# Reshaping a nanobody against a bacterial DUF3024 protein

The target was a bacterial protein containing a DUF3024 domain. Its modelled binding site spanned strands, neighbouring loops and a helical edge, mixing aromatic, aliphatic and charged side chains.

Target sequence: MAFSEFEQKRYEKIVGSYIETRRPEPRIRDKLDISYRISGQSIEVFEVRPNWRDSSIIHEHPIAKATYVRTKNNWKIYWMRADLKWHGYEPDSTVKTLEQFIGVIDTDEFGCFWG

The binder was a 126-residue nanobody (VHH), starting from this sequence: QVQLVESGGGLVQAGGSLRLSCAVSGRNLRIIAMGWFRQAPGKEREFVAGISWSDGKTYVADSAKGRFTISRDNAKNSVYLQMDSLKPEDTALYYCAAMVLGFLYTEDIEYGFNYWGQGTQVTVSS

Backbone model:
């Protein structure tokens, strides 16, 4: 089930504001940036990089994901590990609000999201 | 913290060989690529060789093609540059560079390489 239009607008404001505060300065964004995507019941945060051999090819590299679980009214947090698979974020595997997800990834207590 | 440490530079006569090594250290490293750049005095830093971490595919600048070979050790997060048939024109400070995900904060980025070593000097005498 996808988010309602109201939910999507609210979540875009929350995540979009955070992404804007963390983005690198404009002069390097064509070489390294961050963004997000809302898809289904998930919100993904990713790095944006051109292919280092061919700058016309743009890659999106997953960093963090929050998936809303409607039956529990909470969000499950995932991180992308070196094996290139999503793993549940065991320190705080669920949070009640999207703002709490932002807090978890921003604090990044164990260096799982931003190094 | 993420650190890149180069070694293997030195003084060598023209026609000689050197092997540079670089290791990246840090927690949960998601390496996309590693490579070597060089900078001669008064010149801009230039790409020498690189290797994609996912498939090991290598790329070598035209000025070094046939003479330099880049290789890696995935288990040690290390990259090596074998430099053969060295010329005086190869004299430069050689930098190891890494493209590592999740480490957005950097002061020096080129081709998306966000971490750089301090450099190791290679001097080729005639």

All structures and outcomes here were computed, not measured. Residues are numbered sequentially along each chain, without an antibody numbering scheme. Each round made one or more replacements in the incumbent, the best design so far, and compared the variant with it.

## The surface around the target's Trp52

Round 1 made G50K in CDR2, and the incumbent was predicted to remain the better binder. The binder's Gly50 had only grazed the target's Trp52, and with lysine there the complex could not be modelled reliably. A long, charged side chain may have found no room where glycine had left space beside the indole ring.

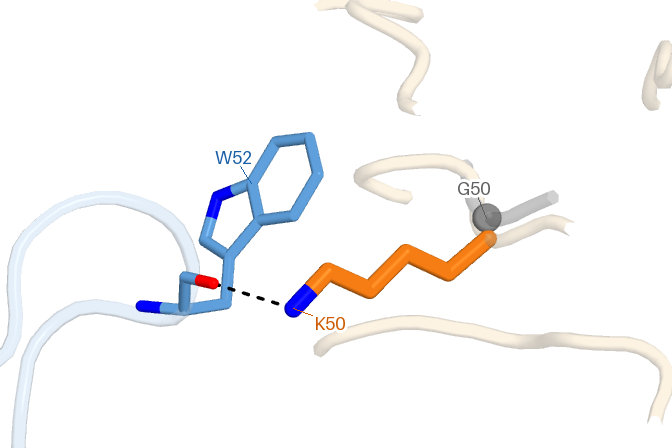
G50K beside the target's Trp52, with the old side chain gray, the new one orange and target residues blue. Each close-up shows one of several predicted models, with close polar atoms joined by dashes; the discussion ignores those that don't recur across predictions.

Consider round 2, which paired A33L in CDR1 with N114L in CDR3. It hurt predicted binding severely. The binder's Ala33 had rested against the target's Trp52, while Asn114 had brushed the target's Arg49. The variant gave no dependable binding geometry. Leucine may have crowded the tryptophan, but the two replacements could not be judged separately.

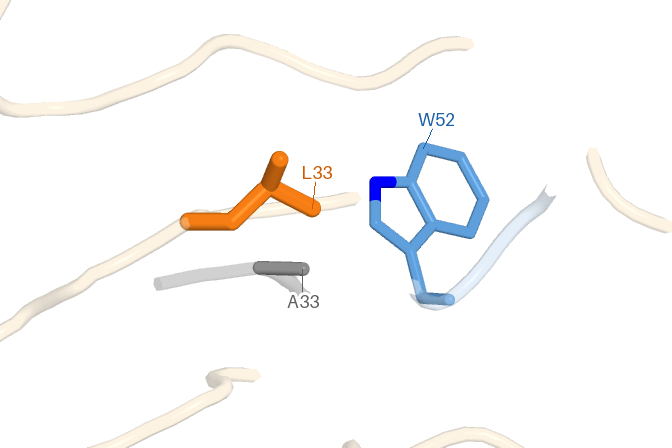
A33L beside the target's Trp52.

According to the model, round 3, Y59L in CDR2 with F103D in CDR3, likely diminished binding greatly. The binder's Tyr59 had lain against the target's Trp52 and Arg53 and hydrogen-bonded to the latter, whereas Phe103 had lightly touched the target's Glu47 and Trp114. The variant could not be placed with confidence. Leucine lacks tyrosine's ring and hydroxyl, and aspartate might have been repelled by Glu47, so either could have contributed.

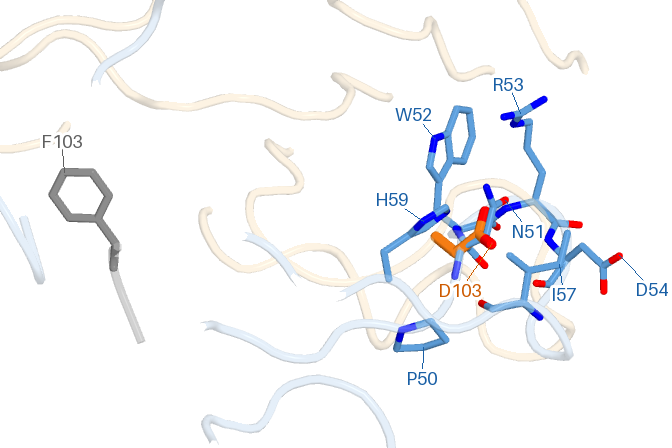
F103D, with the variant laid onto the earlier design's pose and target residues including Trp52, Arg53 and Asp54.

## CDR1 and its neighbouring loops

In round 4, our model estimated that R30Q in CDR1 with Y59K in CDR2 diminished binding. The binder's Arg30 had hydrogen-bonded to the backbone of the target's Pro62 and stretched along Met80, Arg81 and Ala82. No reliable complex emerged for the variant. Glutamine may have been too short to do both jobs, and Lys59 would have brought a positive charge near the target's Arg53.

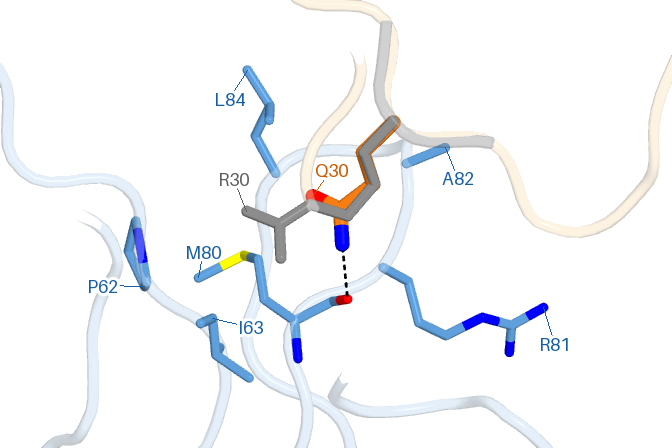
R30Q among target residues including Pro62, Met80, Arg81 and Ala82.

With F103N and L104W in CDR3, the round 5 variant was expected to roughly match the incumbent as a binder, and it was not kept. Leu104 had nestled against the target's Ile34 and Trp114, but the bulkier tryptophan only skimmed the target's Arg22. Position 103 stayed peripheral, trading a faint contact with the target's Glu47 for one with Arg22 while remaining near Trp114. The contacts did not explain why the lost packing cost so little.

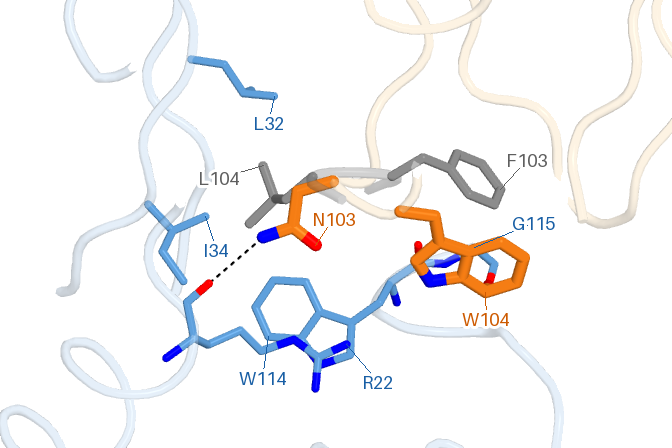
L104W and F103N, with the old binder laid onto the new pose, near the target's Arg22, Ile34 and Trp114.

Round 6 brought R30Y in CDR1 together with Y111I in CDR3. The pair did great harm to computed binding, and no trustworthy arrangement was found. The binder's Tyr111 had made only glancing contact with the target's Trp52, whereas Arg30 had engaged the target's Pro62 backbone and Met80 to Ala82. Exchanging that flexible arginine for a rigid ring seemed the likelier cause, though it was not tested alone.

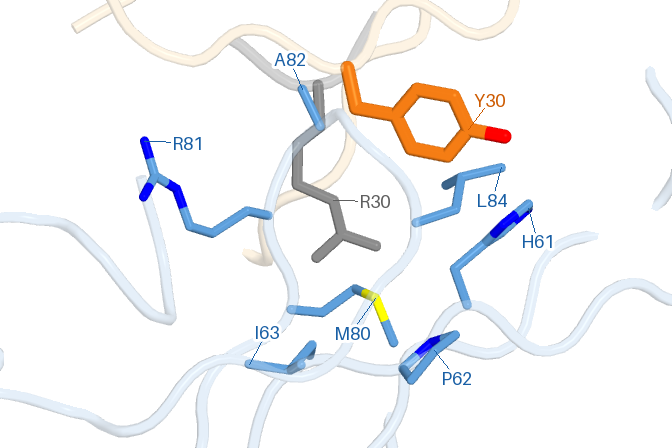
R30Y among target residues including His61, Pro62, Met80 and Arg81.

## CDR3 beside the target's Glu47, Arg49 and His61

By the model's account, L101V in round 7 likely enhanced binding, and this variant became the incumbent. In CDR3, Leu101 had contacted the target's Arg49 and His61, while valine kept only His61. The binder's Met99 also lost its packing against Arg49. The gain therefore did not come from any evident new contact. A shorter, beta-branched side chain may simply have fitted better against these target strands.

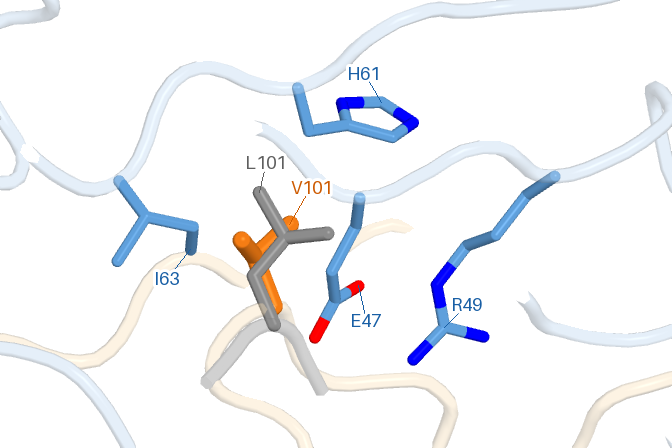
L101V with the target's Glu47, Arg49, His61 and Ile63.

For round 8, the model estimated that V100I with T106V, both in CDR3, boosted binding, and both were carried forward. Position 100 kept its backbone hydrogen bond to the target's Arg49. Thr106 had lacked a steady partner, whereas valine just reached the target's Ile28. The binder's Ile109 picked up packing against the target's Lys31, a contact also seen at the start. Swapping a hydroxyl for a methyl may have suited the nonpolar Ile28, but neither replacement could claim the gain alone.

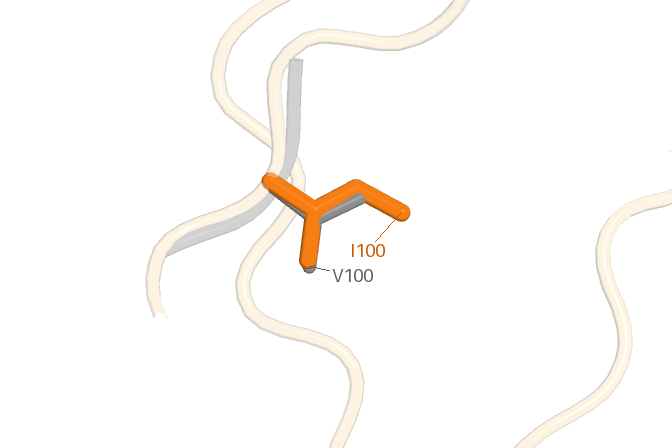
V100I, with no target residue close enough to be drawn.

Round 9 combined R30M in CDR1 with V101D in CDR3, leaving the incumbent the better predicted binder by far. The variant had no convincing placement on the target. Methionine could mimic arginine's nonpolar stem, but could not donate its hydrogen bond to the target's Pro62. Aspartate, meanwhile, put a charge where valine had met the target's His61, close to the acidic Glu47. Either change might have been responsible.

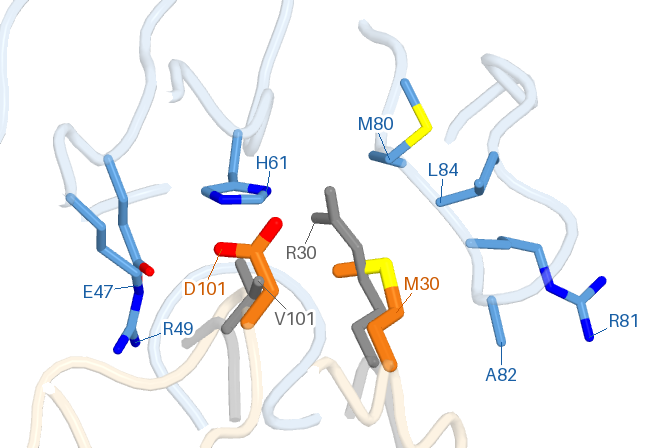
R30M and V101D with target residues including Glu47, His61, Met80 and Arg81.

Take next round 10, M99I with F103H in CDR3. It helped predicted binding and supplied the new incumbent. Ile99 retained methionine's contact with the target's Trp52 and added Arg49. Phe103 had by then settled against the target's Pro24, Leu32 and Trp114, with a backbone hydrogen bond to Glu47, but histidine made only light contacts in that area.

Elsewhere, the binder's Ile32 and Ile100 lost their packing and hydrogen bond, respectively, with Arg49, and Ile109 left the target's Ile28. Isoleucine's bridge between Arg49 and Trp52 may have outweighed these losses, although the paired replacements left that uncertain.

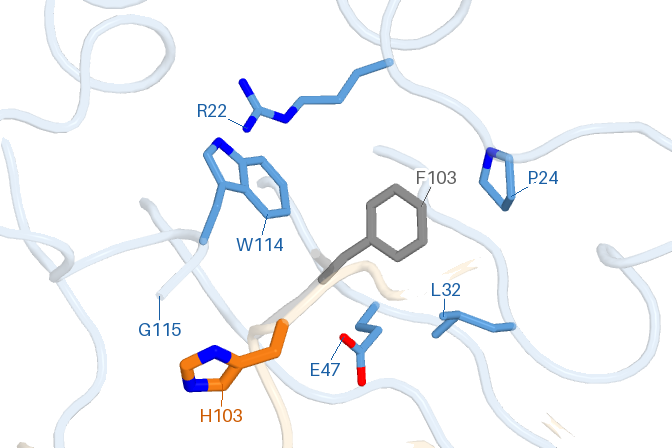
F103H among target residues including Pro24, Leu32, Glu47 and Trp114.

The model suggested that round 11, V101L with H103S in CDR3, likely weakened binding. Leucine reached the target's Glu47 and Arg49 as well as His61, while serine, like histidine, stayed loosely engaged. Serine's share was unknown, but the result agreed with round 7: the larger side chain at position 101 touched more of the target without being favored.

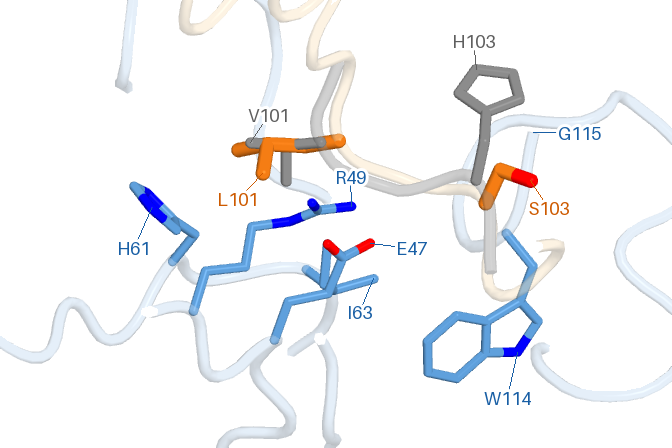
V101L and H103S with target residues including Glu47, Arg49, His61 and Trp114.

## From the helical edge back to the target's Trp52

In round 12, our model estimated that L104S with I109S in CDR3 left binding about unchanged, so the incumbent stayed. The small, polar serines gave up Leu104's packing against the target's Leu32, Ile34 and Trp114, and Ile109's against Lys31. The binder's Gly112 also lost its backbone hydrogen bond to the target's Arg49. However, the binder's Tyr105 came to lie against the target's Ile28, Lys31 and Leu32, which may have compensated.

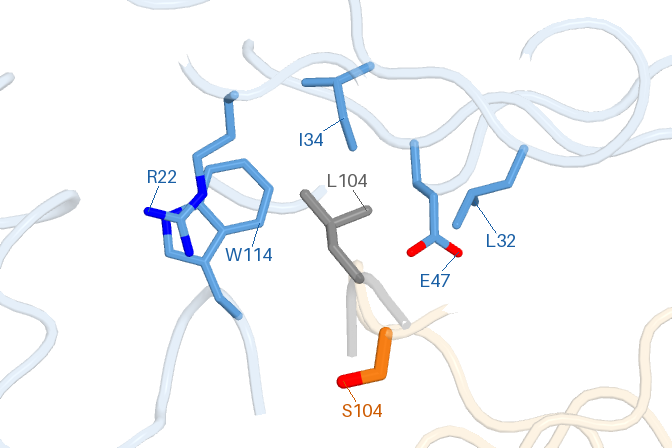
L104S near target residues including Leu32, Ile34 and Trp114.

When round 13 introduced A33M in CDR1, the incumbent was computed to be the stronger binder. Methionine still contacted the target's Trp52, but the binder's Ser52 lost its hydrogen bond to that residue, and Asn28 lost its hold on the target's Arg81 and Ala82. New backbone bonds from the binder's Ile100 and Leu104 to the target's Arg49 and Trp114 apparently did not compensate. As in round 2, extra bulk at position 33 may have disturbed the seating of the tryptophan.

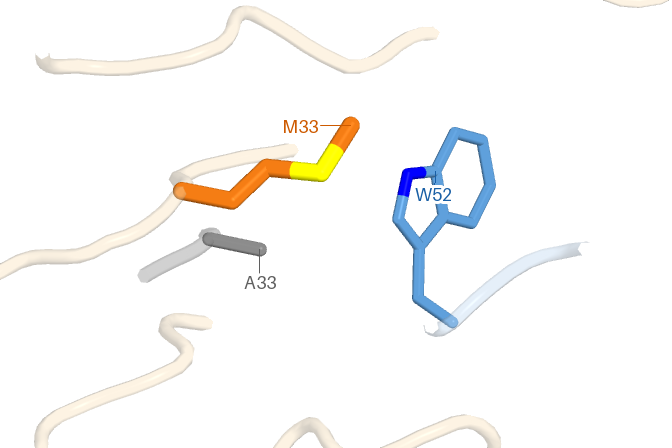
A33M beside the target's Trp52.

Turn to round 14, N28I in CDR1 with F113L in CDR3. It hurt modelled binding. The binder's Asn28 had lain against the target's Trp79, Arg81 and Ala82, hydrogen-bonding to the Ala82 backbone, and the binder's Phe113 had pressed on the target's Trp52. Neither new side chain found a lasting partner. The binder's Leu29 gained contacts with the target's Cys112, Trp114 and Gly115, while Leu104 parted from the target's Leu32. Losing the amide, the aromatic ring or both could have explained the decline.

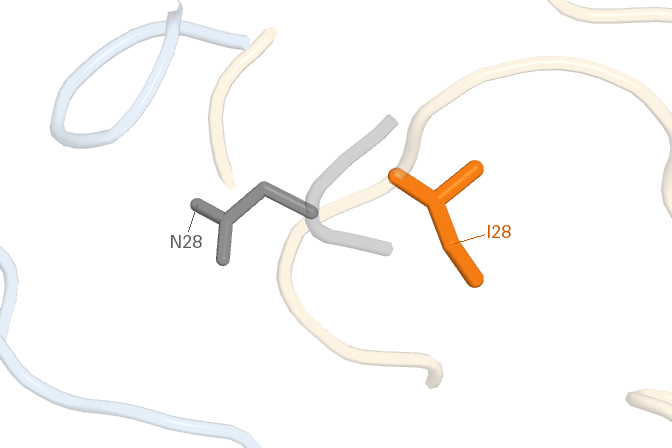
N28I, with the old binder laid onto the new pose and no target residue close enough to be drawn.

Going by the model, I100F in round 15 likely reduced binding. In CDR3, Ile100 had only grazed the target's Arg49, whereas the phenylalanine variant restored the backbone hydrogen bond to it. Such a bond requires no aromatic ring, and the contacts offered no explanation for the decline.

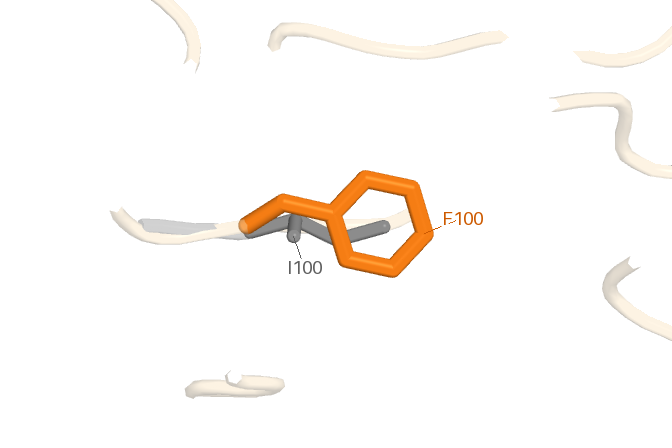
I100F, with no target residue near enough to be shown.

In round 16, the model estimated that S52M in CDR2 diminished binding. The binder's serine had hydrogen-bonded to the target's Trp52, while methionine merely leaned on it. The target's Arg49 lost its packing with the binder's Ile99 and its bond to Gly112, although the binder's Ile100 and Leu104 gained the same backbone bonds as in round 13. A small hydroxyl seemed to suit this spot better than a long nonpolar chain.

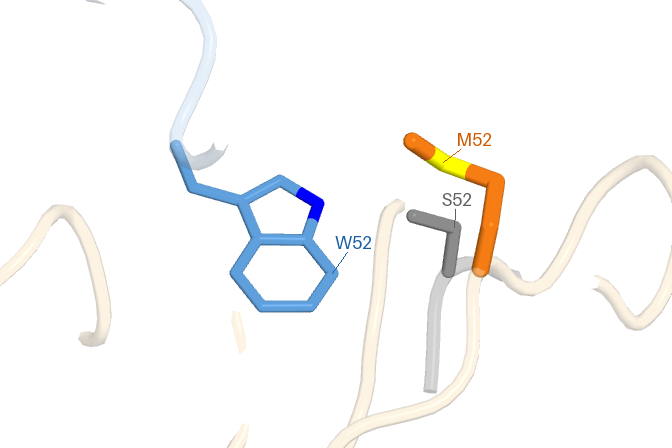
S52M beside the target's Trp52.

## The interface as a whole

The best design was the incumbent from round 10, carrying M99I, V100I, L101V, F103H and T106V, all in CDR3. It was predicted to bind far better than the starting nanobody, and its interface was modelled with confidence.

Final sequence: QVQLVESGGGLVQAGGSLRLSCAVSGRNLRIIAMGWFRQAPGKEREFVAGISWSDGKTYVADSAKGRFTISRDNAKNSVYLQMDSLKPEDTALYYCAAIIVGHLYVEDIEYGFNYWGQGTQVTVSS

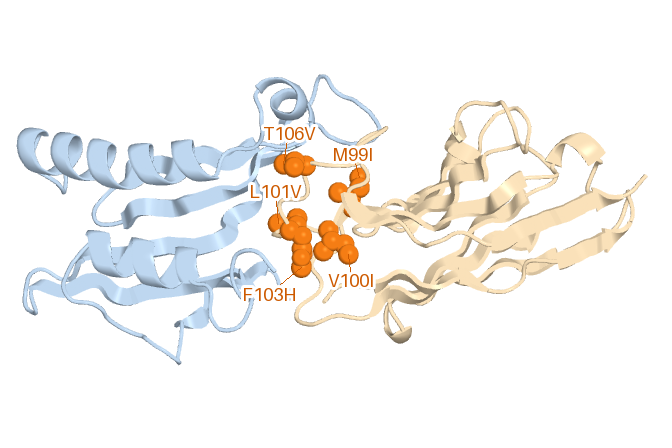
The final complex, with the target pale blue, the binder pale orange and side chains that differ from the start as orange spheres.

The predictions favored a close-fitting cradle for the target's Trp52. The binder built it from small residues (Ala33, Gly50 and the hydrogen-bonding Ser52), aromatic ones (Phe47, Tyr59 and Phe113) and the aliphatic Ile99. In CDR1, they favored keeping Asn28 and Arg30, polar side chains that both packed against the target and bonded to its backbone, although these were only ever replaced alongside other residues.

In CDR3, the preference was for compact, beta-branched nonpolar residues at positions 99 to 101, most clearly valine facing the target's His61. The binder's Gly102 supplied backbone bonds to the target's Glu47 and Gly115, as Gly112 did to Arg49. Positions 103, 104 and 109 appeared more forgiving. The predictions argued against bulk at binder positions 33, 50, 52 and 100 and, less certainly, against aspartate at 101 or 103, near the target's Glu47.